# Substitutions in a minibinder against the potassium transporter TrkA

The target is the potassium transporter TrkA from Halococcus.

Target sequence: MVAVVVVVDRGGPIGGALASRIVDDTGQVIFLDGNEHAVERASDAGVDARTVDSSRAGVFDGDGIERADLGLVVSPEDGHNLLVGQFLRLRGVERVVGLVNDPANLDAFAGAGIEPVCATSTLTGVLDARRREPRVGVRSGTTETTVEPHETDEPSRTDDRERLRSDGGRVRPSG

Starting binder: MSKKKKFSKKEKKKFVSQILGILRSNIPFDFEEIEFLIEFIEEFLGDPEFVNRIIKKIKFDDKEEDIEEIIEALEEYL

The predicted pose of the binder on its target:
């Protein structure tokens, strides 16, 4: 059984990454975003990615979108996710899952028939699970890199806030 | 090959009630989302005279006031 998935984002970081994971697993995803760079990265990963203004209803008339079994609306804007998600349901997409960035909006998504995924609840759950797990990845390496005093109780290592940049502070100055 | 759906009066009122619930939430909407909403209403209600009344009141200079105008129009629809 092959499910066709539509992923909708509005310039955020989740849509393309999610679509890339889905295409690797099932091969049937359409990714919609107005950000050309996000679309290009997803296309490079093999996703059917289309540059569209996802704030306009007409973009959802595109080929293949009306046959989607699942809609994933995952932009940073809860209003966008809610309105687009509701629109997809009324166009016949049987199931829509929406990213909820502000937990205060959970009831609005559920009331609209959109399955919410709360960013706060999800991330805290995963982080707490990692806190409780032993360091399995390091042990599975069998060869331990030198034991470093990384728990050196010296708090001076946190003397700046240069981590204010995104964690993607990779050295790709794209140009 | 399903034909384009036509909505009954009861279905349209259910849609209006659902949209009112969304608009009465505390979710802020930007002007592009307000434009999307108007297009959404037009597609679903199929009532261009009603939509034109909303458009005449929307100034796109105060998001909260524009949302309130849409709410008032939808409440009259019920």
């Amino acid at each position: 059984m092959v499910a066709v998935v539509v992923v909708v984002d509005r310039g955020g970081p989740i849509g393309g990454a999610l679509a890339s994971r889905i295409v690797d697993d099932t091969g049937q995803v359409i990714f919609l975003d107005g950000n050309e760079h996000a679309v290009e990265r997803a296309s490079d990963a093999g996703v059917d990615a289309r540059t569209v203004d996802s704030s306009r209803a007409g973009v959802f008339d595109g080929d293949g979108i009306e046959r989607a079994d699942l809609g994933l609306v995952v932009s940073p804007e809860d209003g966008h996710n809610l309105l687009v998600g509701q629109f997809l349901r009324l166009r016949g997409v049987e199931r829509v899952v929406g990213l909820v960035n502000d937990p205060a909006n959970l009831d609005a998504f559920a009331g609209a028939g959109i399955e919410p995924v709360c960013a706060t609840s999800t991330l805290t759950g995963v982080l707490d699970a990692r806190r409780r797990e032993p360091r399995v990845g390091v042990r599975s390496g069998t060869t331990e890199t030198t034991v470093e005093p990384h728990e050196t109780d010296e708090p001076s290592r946190t003397d700046d806030r240069e981590r204010l940049r995104s964690d993607g502070g990779r050295v790709r100055p794209s140009g | 090959m399903s034909k384009k759906k036509k909505f009954s009066k009861k279905e349209k009122k259910k849609f209006v009630s659902q949209i009112l619930g969304i608009l009465r939430s505390n979710i802020p909407f930007d002007f592009e989302e307000i434009e999307f909403l108007i297009e959404f209403i037009e597609e679903f209600l199929g009532d261009p005279e009603f939509v034109n009344r909303i458009i005449k009141k929307i100034k796109f200079d105060d998001k909260e006031e524009d949302i309130e105008e849409i709410i008032e129009a939808l409440e009259e629809y019920l």

All structures, and all verdicts on whether a substitution helps binding, are computed rather than measured.

## Step 1: E35R/F36R

In the binder's second helix, Glu35 forms a salt bridge with target Arg56, and Phe36 nestles among target residues including Phe60, Leu83, Val84 and Phe87. Is E35R/F36R likely to strengthen binding?

Prediction: No, it probably weakens it greatly, so the starting design stays. Arg35 finds no steady partner, and Arg36 touches only target Phe60. Positive charges seem ill suited to a hydrophobic pocket bordered by an arginine.

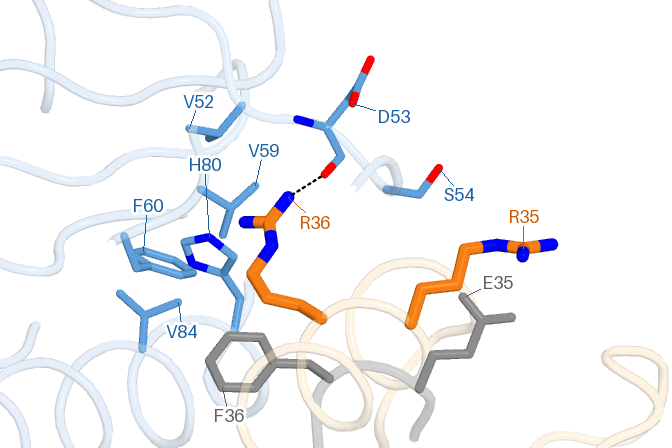
E35R/F36R near target Ser54, Phe60 and Val84, with old side chains gray, new ones orange and target residues blue. The close-ups each come from a single predicted structure, whose polar contacts are dashed; only those that persist from model to model count as bonds in the text.

## Step 2: E32D/F36K

Binder Glu32, also in the second helix, pairs with target Arg10, while Phe36 fills its pocket. Is E32D/F36K harmful or helpful?

Prediction: Very harmful, apparently, and it is dropped. Asp32 keeps the salt bridge, but Lys36 touches only target Ser55. Losing the aromatic packing is the likelier cause.

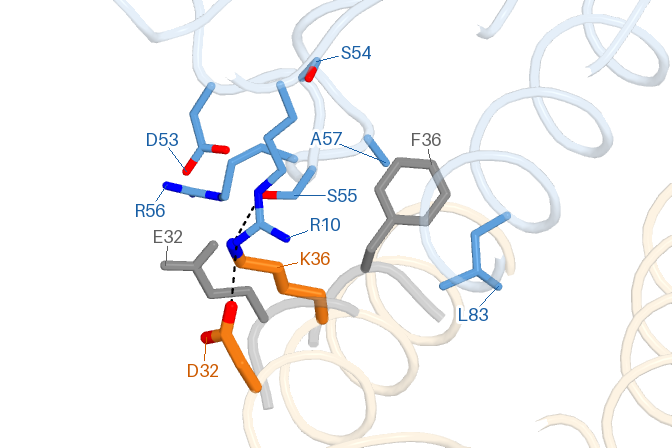
E32D/F36K with target Arg10, Ser55 and Leu83.

## Step 3: F29M/D30E

In the binder's loop, Phe29 rests on target Gly79 and Leu83, and Asp30 pairs with target Arg10. What does F29M/D30E do to the strength of the complex?

Prediction: It weakens it, and neither substitution is kept. Met29 retains only Leu83, while the longer Glu30 loses its salt bridge and lies near target Glu77. Both poorer packing and charge repulsion may contribute.

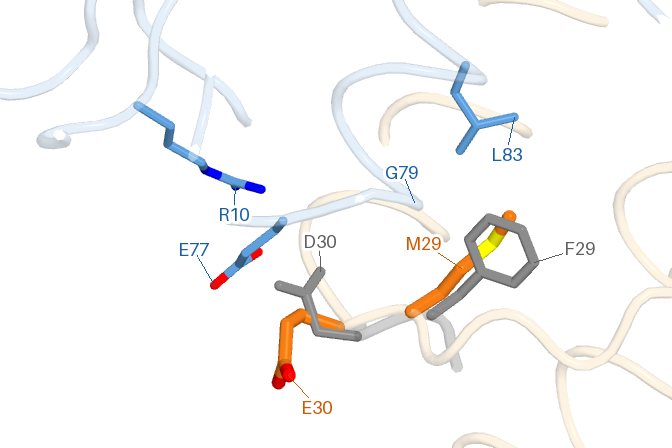
F29M/D30E with target Arg10, Glu77, Gly79 and Leu83.

## Step 4: I22F/F36Y

Ile22, in the binder's first helix, touches target Leu82 and Ala112, and binder Phe36 occupies the pocket. Is the I22F/F36Y variant a weaker or stronger partner for the target?

Prediction: Much weaker, it appears, so it is set aside. The binder cannot be placed reliably on the target. Both side chains grow, so crowding is plausible, but there are no dependable contacts to confirm it.

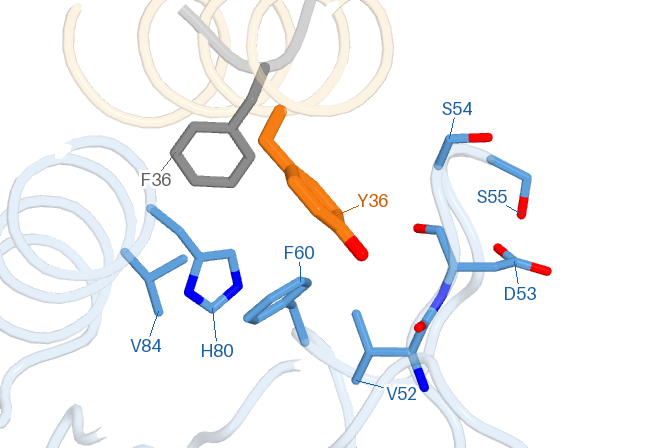
F36Y with target Ser55, Phe60, His80 and Val84.

## Step 5: I22V/E33Y

Binder Ile22 touches target Leu82 and Ala112. Glu33, in the second helix, pairs with target Arg10, lies against Gly79 and hydrogen-bonds to the His80 backbone. Is I22V/E33Y a favourable change for binding?

Prediction: No, strongly unfavourable, and the starting design remains. Val22 keeps only Leu82, and Tyr33 only Gly79. Removing the carboxylate and its polar contacts is a likely cost.

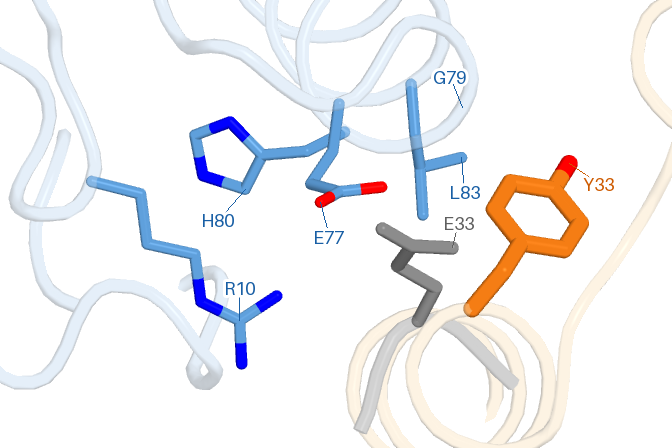
E33Y with target Arg10, Gly79 and His80.

## Step 6: Q18H/F29I

Gln18, in the binder's first helix, hydrogen-bonds to target Gln86, and binder Phe29 covers target Gly79 and Leu83. Is Q18H/F29I likely to strengthen binding?

Prediction: No, it probably weakens it severely, and it is discarded. No trustworthy arrangement of the complex emerges, so contacts cannot explain the loss.

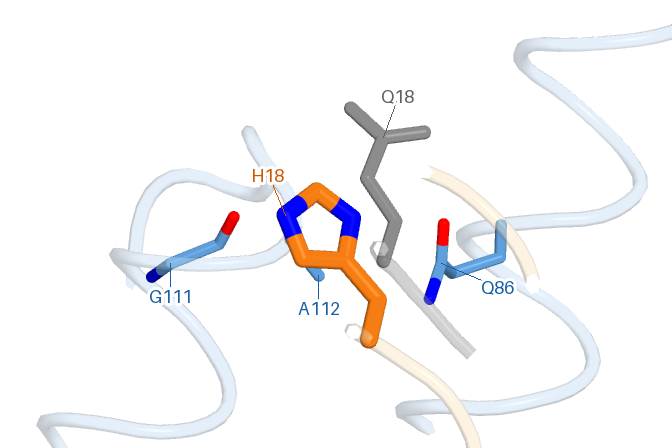
Q18H with target Gln86, Gly111 and Ala112.

## Step 7: I27V/E33D

Ile27, in the binder's loop, touches target Asn105. Binder Glu33 engages target Arg10 and His80 but sits near the like-charged Glu77. Is I27V/E33D harmful or helpful?

Prediction: Helpful, apparently, and this becomes the best design so far. Val27 adds contacts with target Asp78 and Leu82. Asp33 keeps the salt bridge and backbone hydrogen bond while clearing Glu77, although binder Asp30 now lies near that acid. The shorter side chains may let this region settle more snugly.

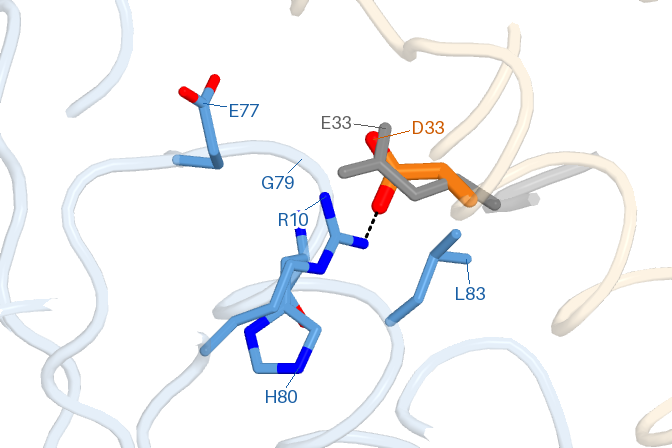
E33D with target Arg10, Glu77 and His80.

## Step 8: E39D/F40M

In the binder's second helix, Glu39 touches target Arg56 and hydrogen-bonds to the Ala57 backbone, while Phe40 lies on target Gln86, Phe87 and Leu90. What does E39D/F40M do to the strength of the complex?

Prediction: It strengthens it, and both substitutions are carried forward. Asp39 forms a salt bridge with Arg56 and bonds to the backbone of both Ala57 and Gly58. Met40 keeps Gln86 and Phe87 but leaves Leu90. A better-placed carboxylate may explain the gain, though it is not tested alone.

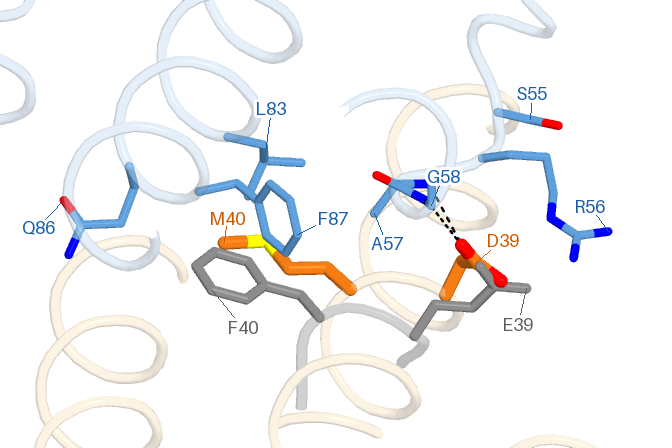
E39D/F40M with target Arg56, Ala57, Gln86 and Phe87.

## Step 9: G21F/I22V

In the binder's first helix, Gly21 has no steady contact, and Ile22 touches target Leu82, Gln86 and Ala112. Is the G21F/I22V variant a weaker or stronger partner?

Prediction: Stronger, it appears, making it the best design so far. Phe21 covers target Ala108 and Gly111, whose small size leaves room for a ring, while Val22 gives up Ala112. The added packing plausibly helps. Val22 also appeared in step 5, so that loss may owe more to Tyr33.

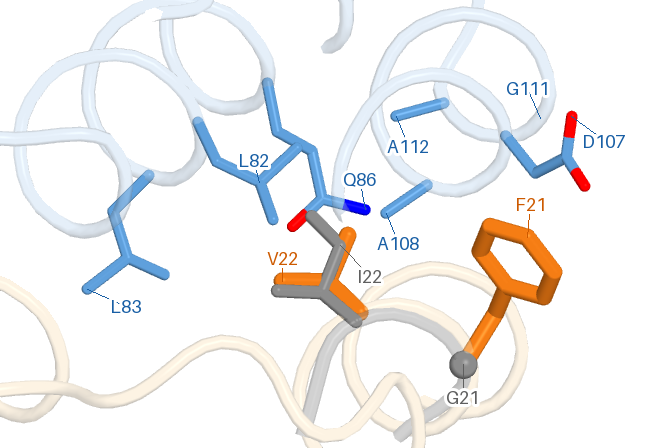
G21F/I22V with target Leu82, Gln86, Ala108 and Gly111.

## Step 10: E32D/E43R

Binder Glu32 touches target Ser55 and pairs with Arg10. Glu43, late in the second helix, lies on target Phe87 and pairs with Arg91, close to Asp61. Is E32D/E43R a favourable change?

Prediction: No, unfavourable, so the step 9 design stands. Asp32 only grazes its partners. Arg43 pairs with Asp61 but leaves Phe87 and Arg91, and binder Asp39 loses its bridge to target Arg56. The new ion pair seemingly cannot repay these losses.

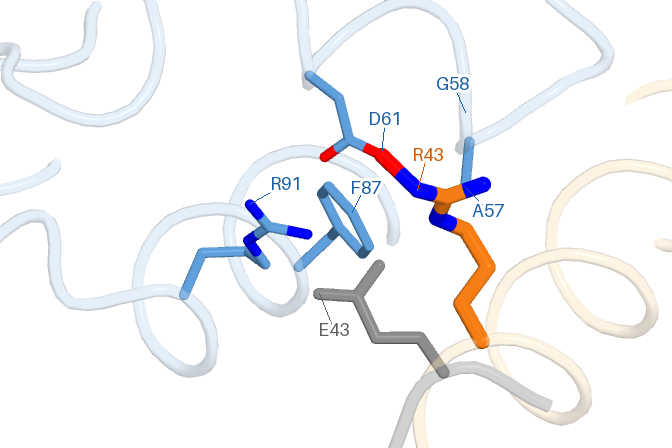
E43R with target Asp61, Phe87 and Arg91.

## Step 11: D39T/E43D

Binder Asp39 pairs with target Arg56, and binder Glu43 reaches target Phe87 and Arg91. Is D39T/E43D likely to strengthen binding?

Prediction: No, it probably weakens it, and it is not kept. Neutral Thr39 still bonds to the target's Ala57 backbone but cannot form the salt bridge. Asp43 retains Arg91 yet loses Phe87, suggesting that glutamate's length matters.

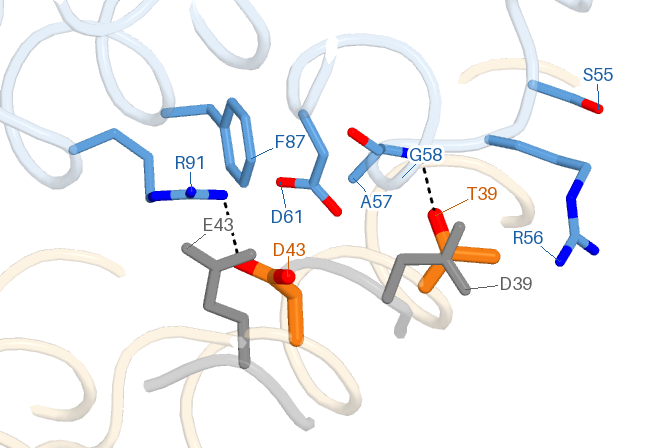
D39T/E43D with target Arg56, Ala57, Phe87 and Arg91.

## Step 12: E32D/F36Y

Binder Glu32 pairs with target Arg10. Binder Phe36 fills the pocket and makes a backbone hydrogen bond with target Ser55. Is E32D/F36Y harmful or helpful?

Prediction: Very harmful, apparently, and the best design so far is unchanged. Asp32 has no steady contact, and Tyr36 loses Ser55 along with target Phe60, Leu83 and Phe87. The hydroxyl may fit poorly in this hydrophobic site.

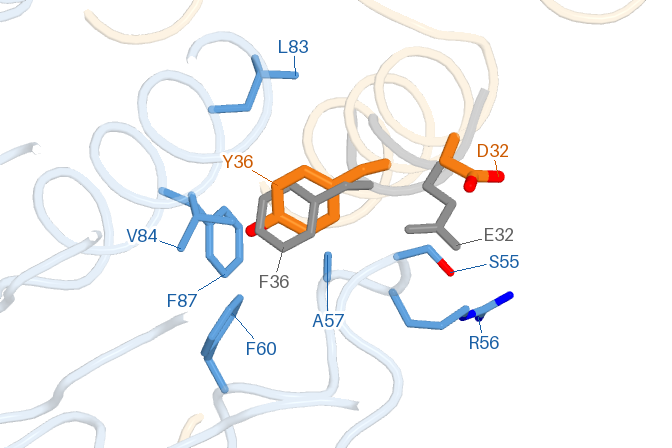
E32D/F36Y with target Ser55, Phe60, Leu83 and Phe87.

## Step 13: F21A/D33P

Binder Phe21 covers target Ala108 and Gly111, while binder Asp33 pairs with target Arg10 and touches Leu83. What does F21A/D33P do to the strength of the complex?

Prediction: It weakens it, so both substitutions are dropped. Ala21 makes no lasting contact, and Pro33 just brushes Leu83. Binder Asp30 and Glu32 also lose their bridges to Arg10, perhaps because proline reshapes the start of the helix.

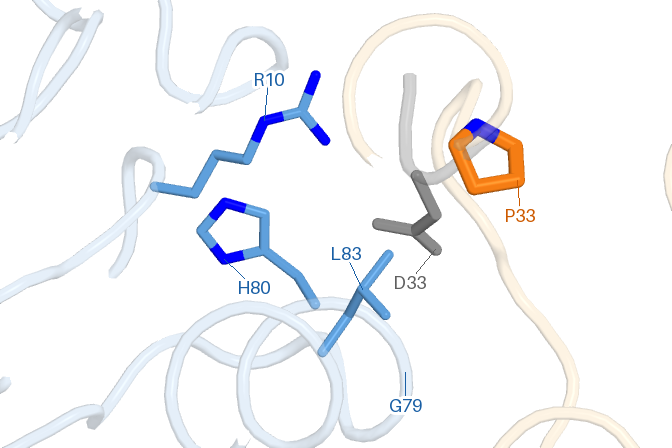
D33P with target Arg10, His80 and Leu83.

## Step 14: E35K/F36Y

Binder Glu35 hydrogen-bonds to target Ser55, beside binder Phe36 in the pocket. Is the E35K/F36Y variant a weaker or stronger partner?

Prediction: Much weaker, it appears, and it is set aside. Both hydrogen bonds to Ser55 vanish, as does the bridge from binder Glu32 to target Arg10. Tyr36 keeps most pocket contacts, losing Phe87, so packing alone does not explain so large a drop.

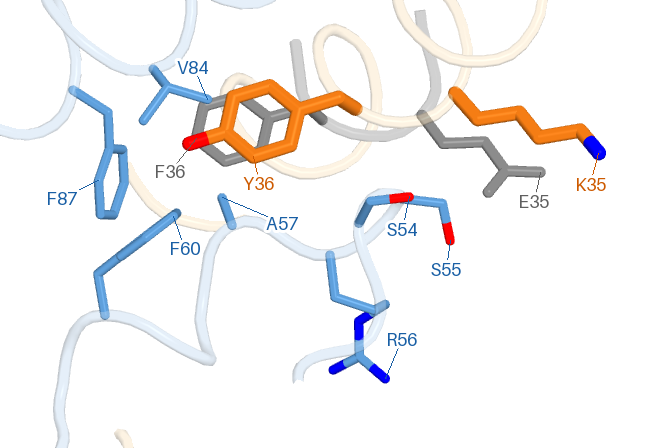
E35K/F36Y with target Ser55, Phe60 and Phe87.

## Step 15: D33K/M40R

Binder Asp33 pairs with target Arg10, and binder Met40 lies on target Gln86 and Phe87. Is D33K/M40R a favourable change?

Prediction: No, strongly unfavourable, and it is discarded. Lys33 puts a positive charge beside Arg10. Arg40 leaves Gln86 and bonds to the target backbone at Ser54 and Arg56, which probably cannot offset adding cations to an arginine-rich surface.

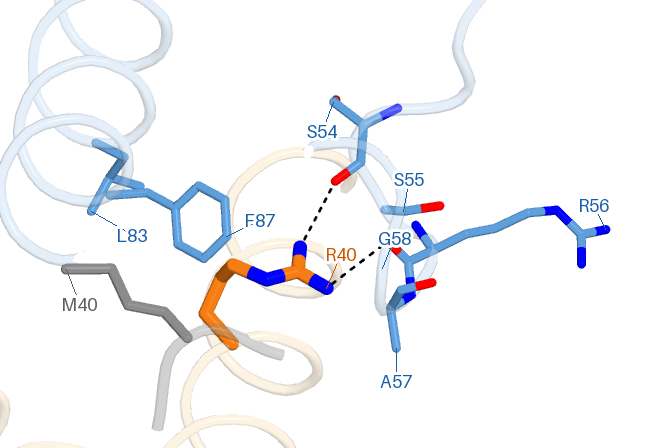
D33K/M40R with target Ser54, Arg56 and Phe87.

## Step 16: D33N/E35K

Binder Asp33 forms a salt bridge with target Arg10, and binder Glu35 hydrogen-bonds to target Ser55. Is D33N/E35K likely to strengthen binding?

Prediction: No, it probably weakens it, and it is not kept. Asn33 still touches target Leu83 and Lys35 still touches Ser55, but both polar links are gone. Asparagine resembles aspartate in size, which hints that charge matters here. The milder loss than in step 14, which shares E35K, also casts suspicion on Tyr36.

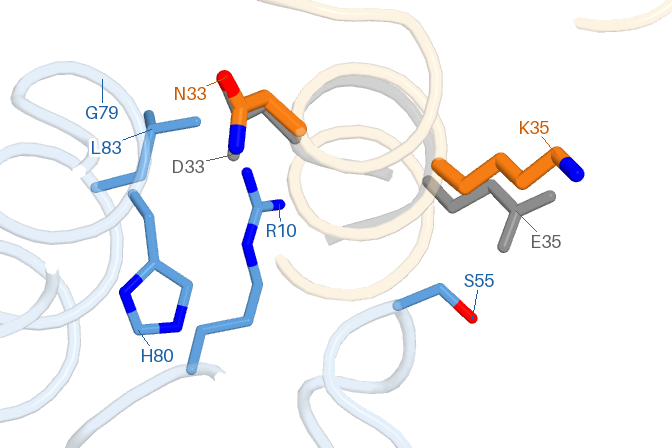
D33N/E35K with target Arg10, Ser55 and Leu83.

## What this target wants from a binder

The best design overall comes from step 9 and carries G21F/I22V/I27V/E33D/E39D/F40M. Its modelled interface is confident, and it is predicted to bind far better than the starting design.

Final binder: MSKKKKFSKKEKKKFVSQILFVLRSNVPFDFEDIEFLIDMIEEFLGDPEFVNRIIKKIKFDDKEEDIEEIIEALEEYL

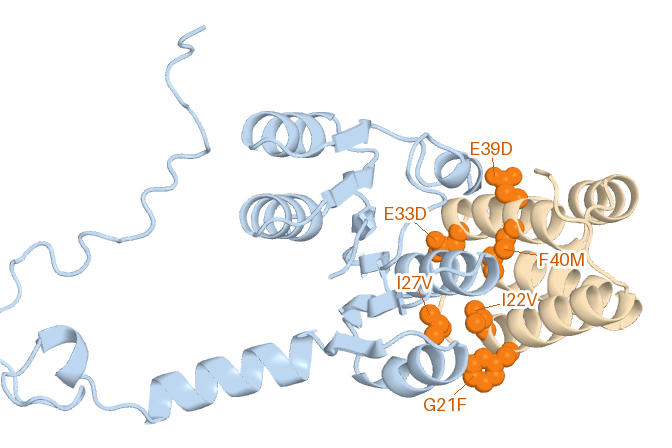
The whole final complex, with the target pale blue, the binder pale orange and the side chains that differ from the start as orange spheres.

The predictions favour a hydrophobic centre built on binder Phe36, seated among target Phe60, Leu83, Val84 and Phe87. Every variant replacing it, even with tyrosine, fares far worse. Binder Phe29, Leu37, Met40 and Phe44 extend this packing, Val22 and Val27 meet target Leu82, and Phe21 covers target Ala108 and Gly111.

Around that centre they favour acids of suitable length: binder Asp30, Glu32 and Asp33 for target Arg10, Glu35 for Ser55, Asp39 for Arg56 and Glu43 for Arg91. They disfavour neutralising or reversing these charges, lengthening Asp30, shortening Glu32 or Glu43, and placing cations at binder positions 36 or 40. Because the substitutions come in pairs, each single preference remains an inference.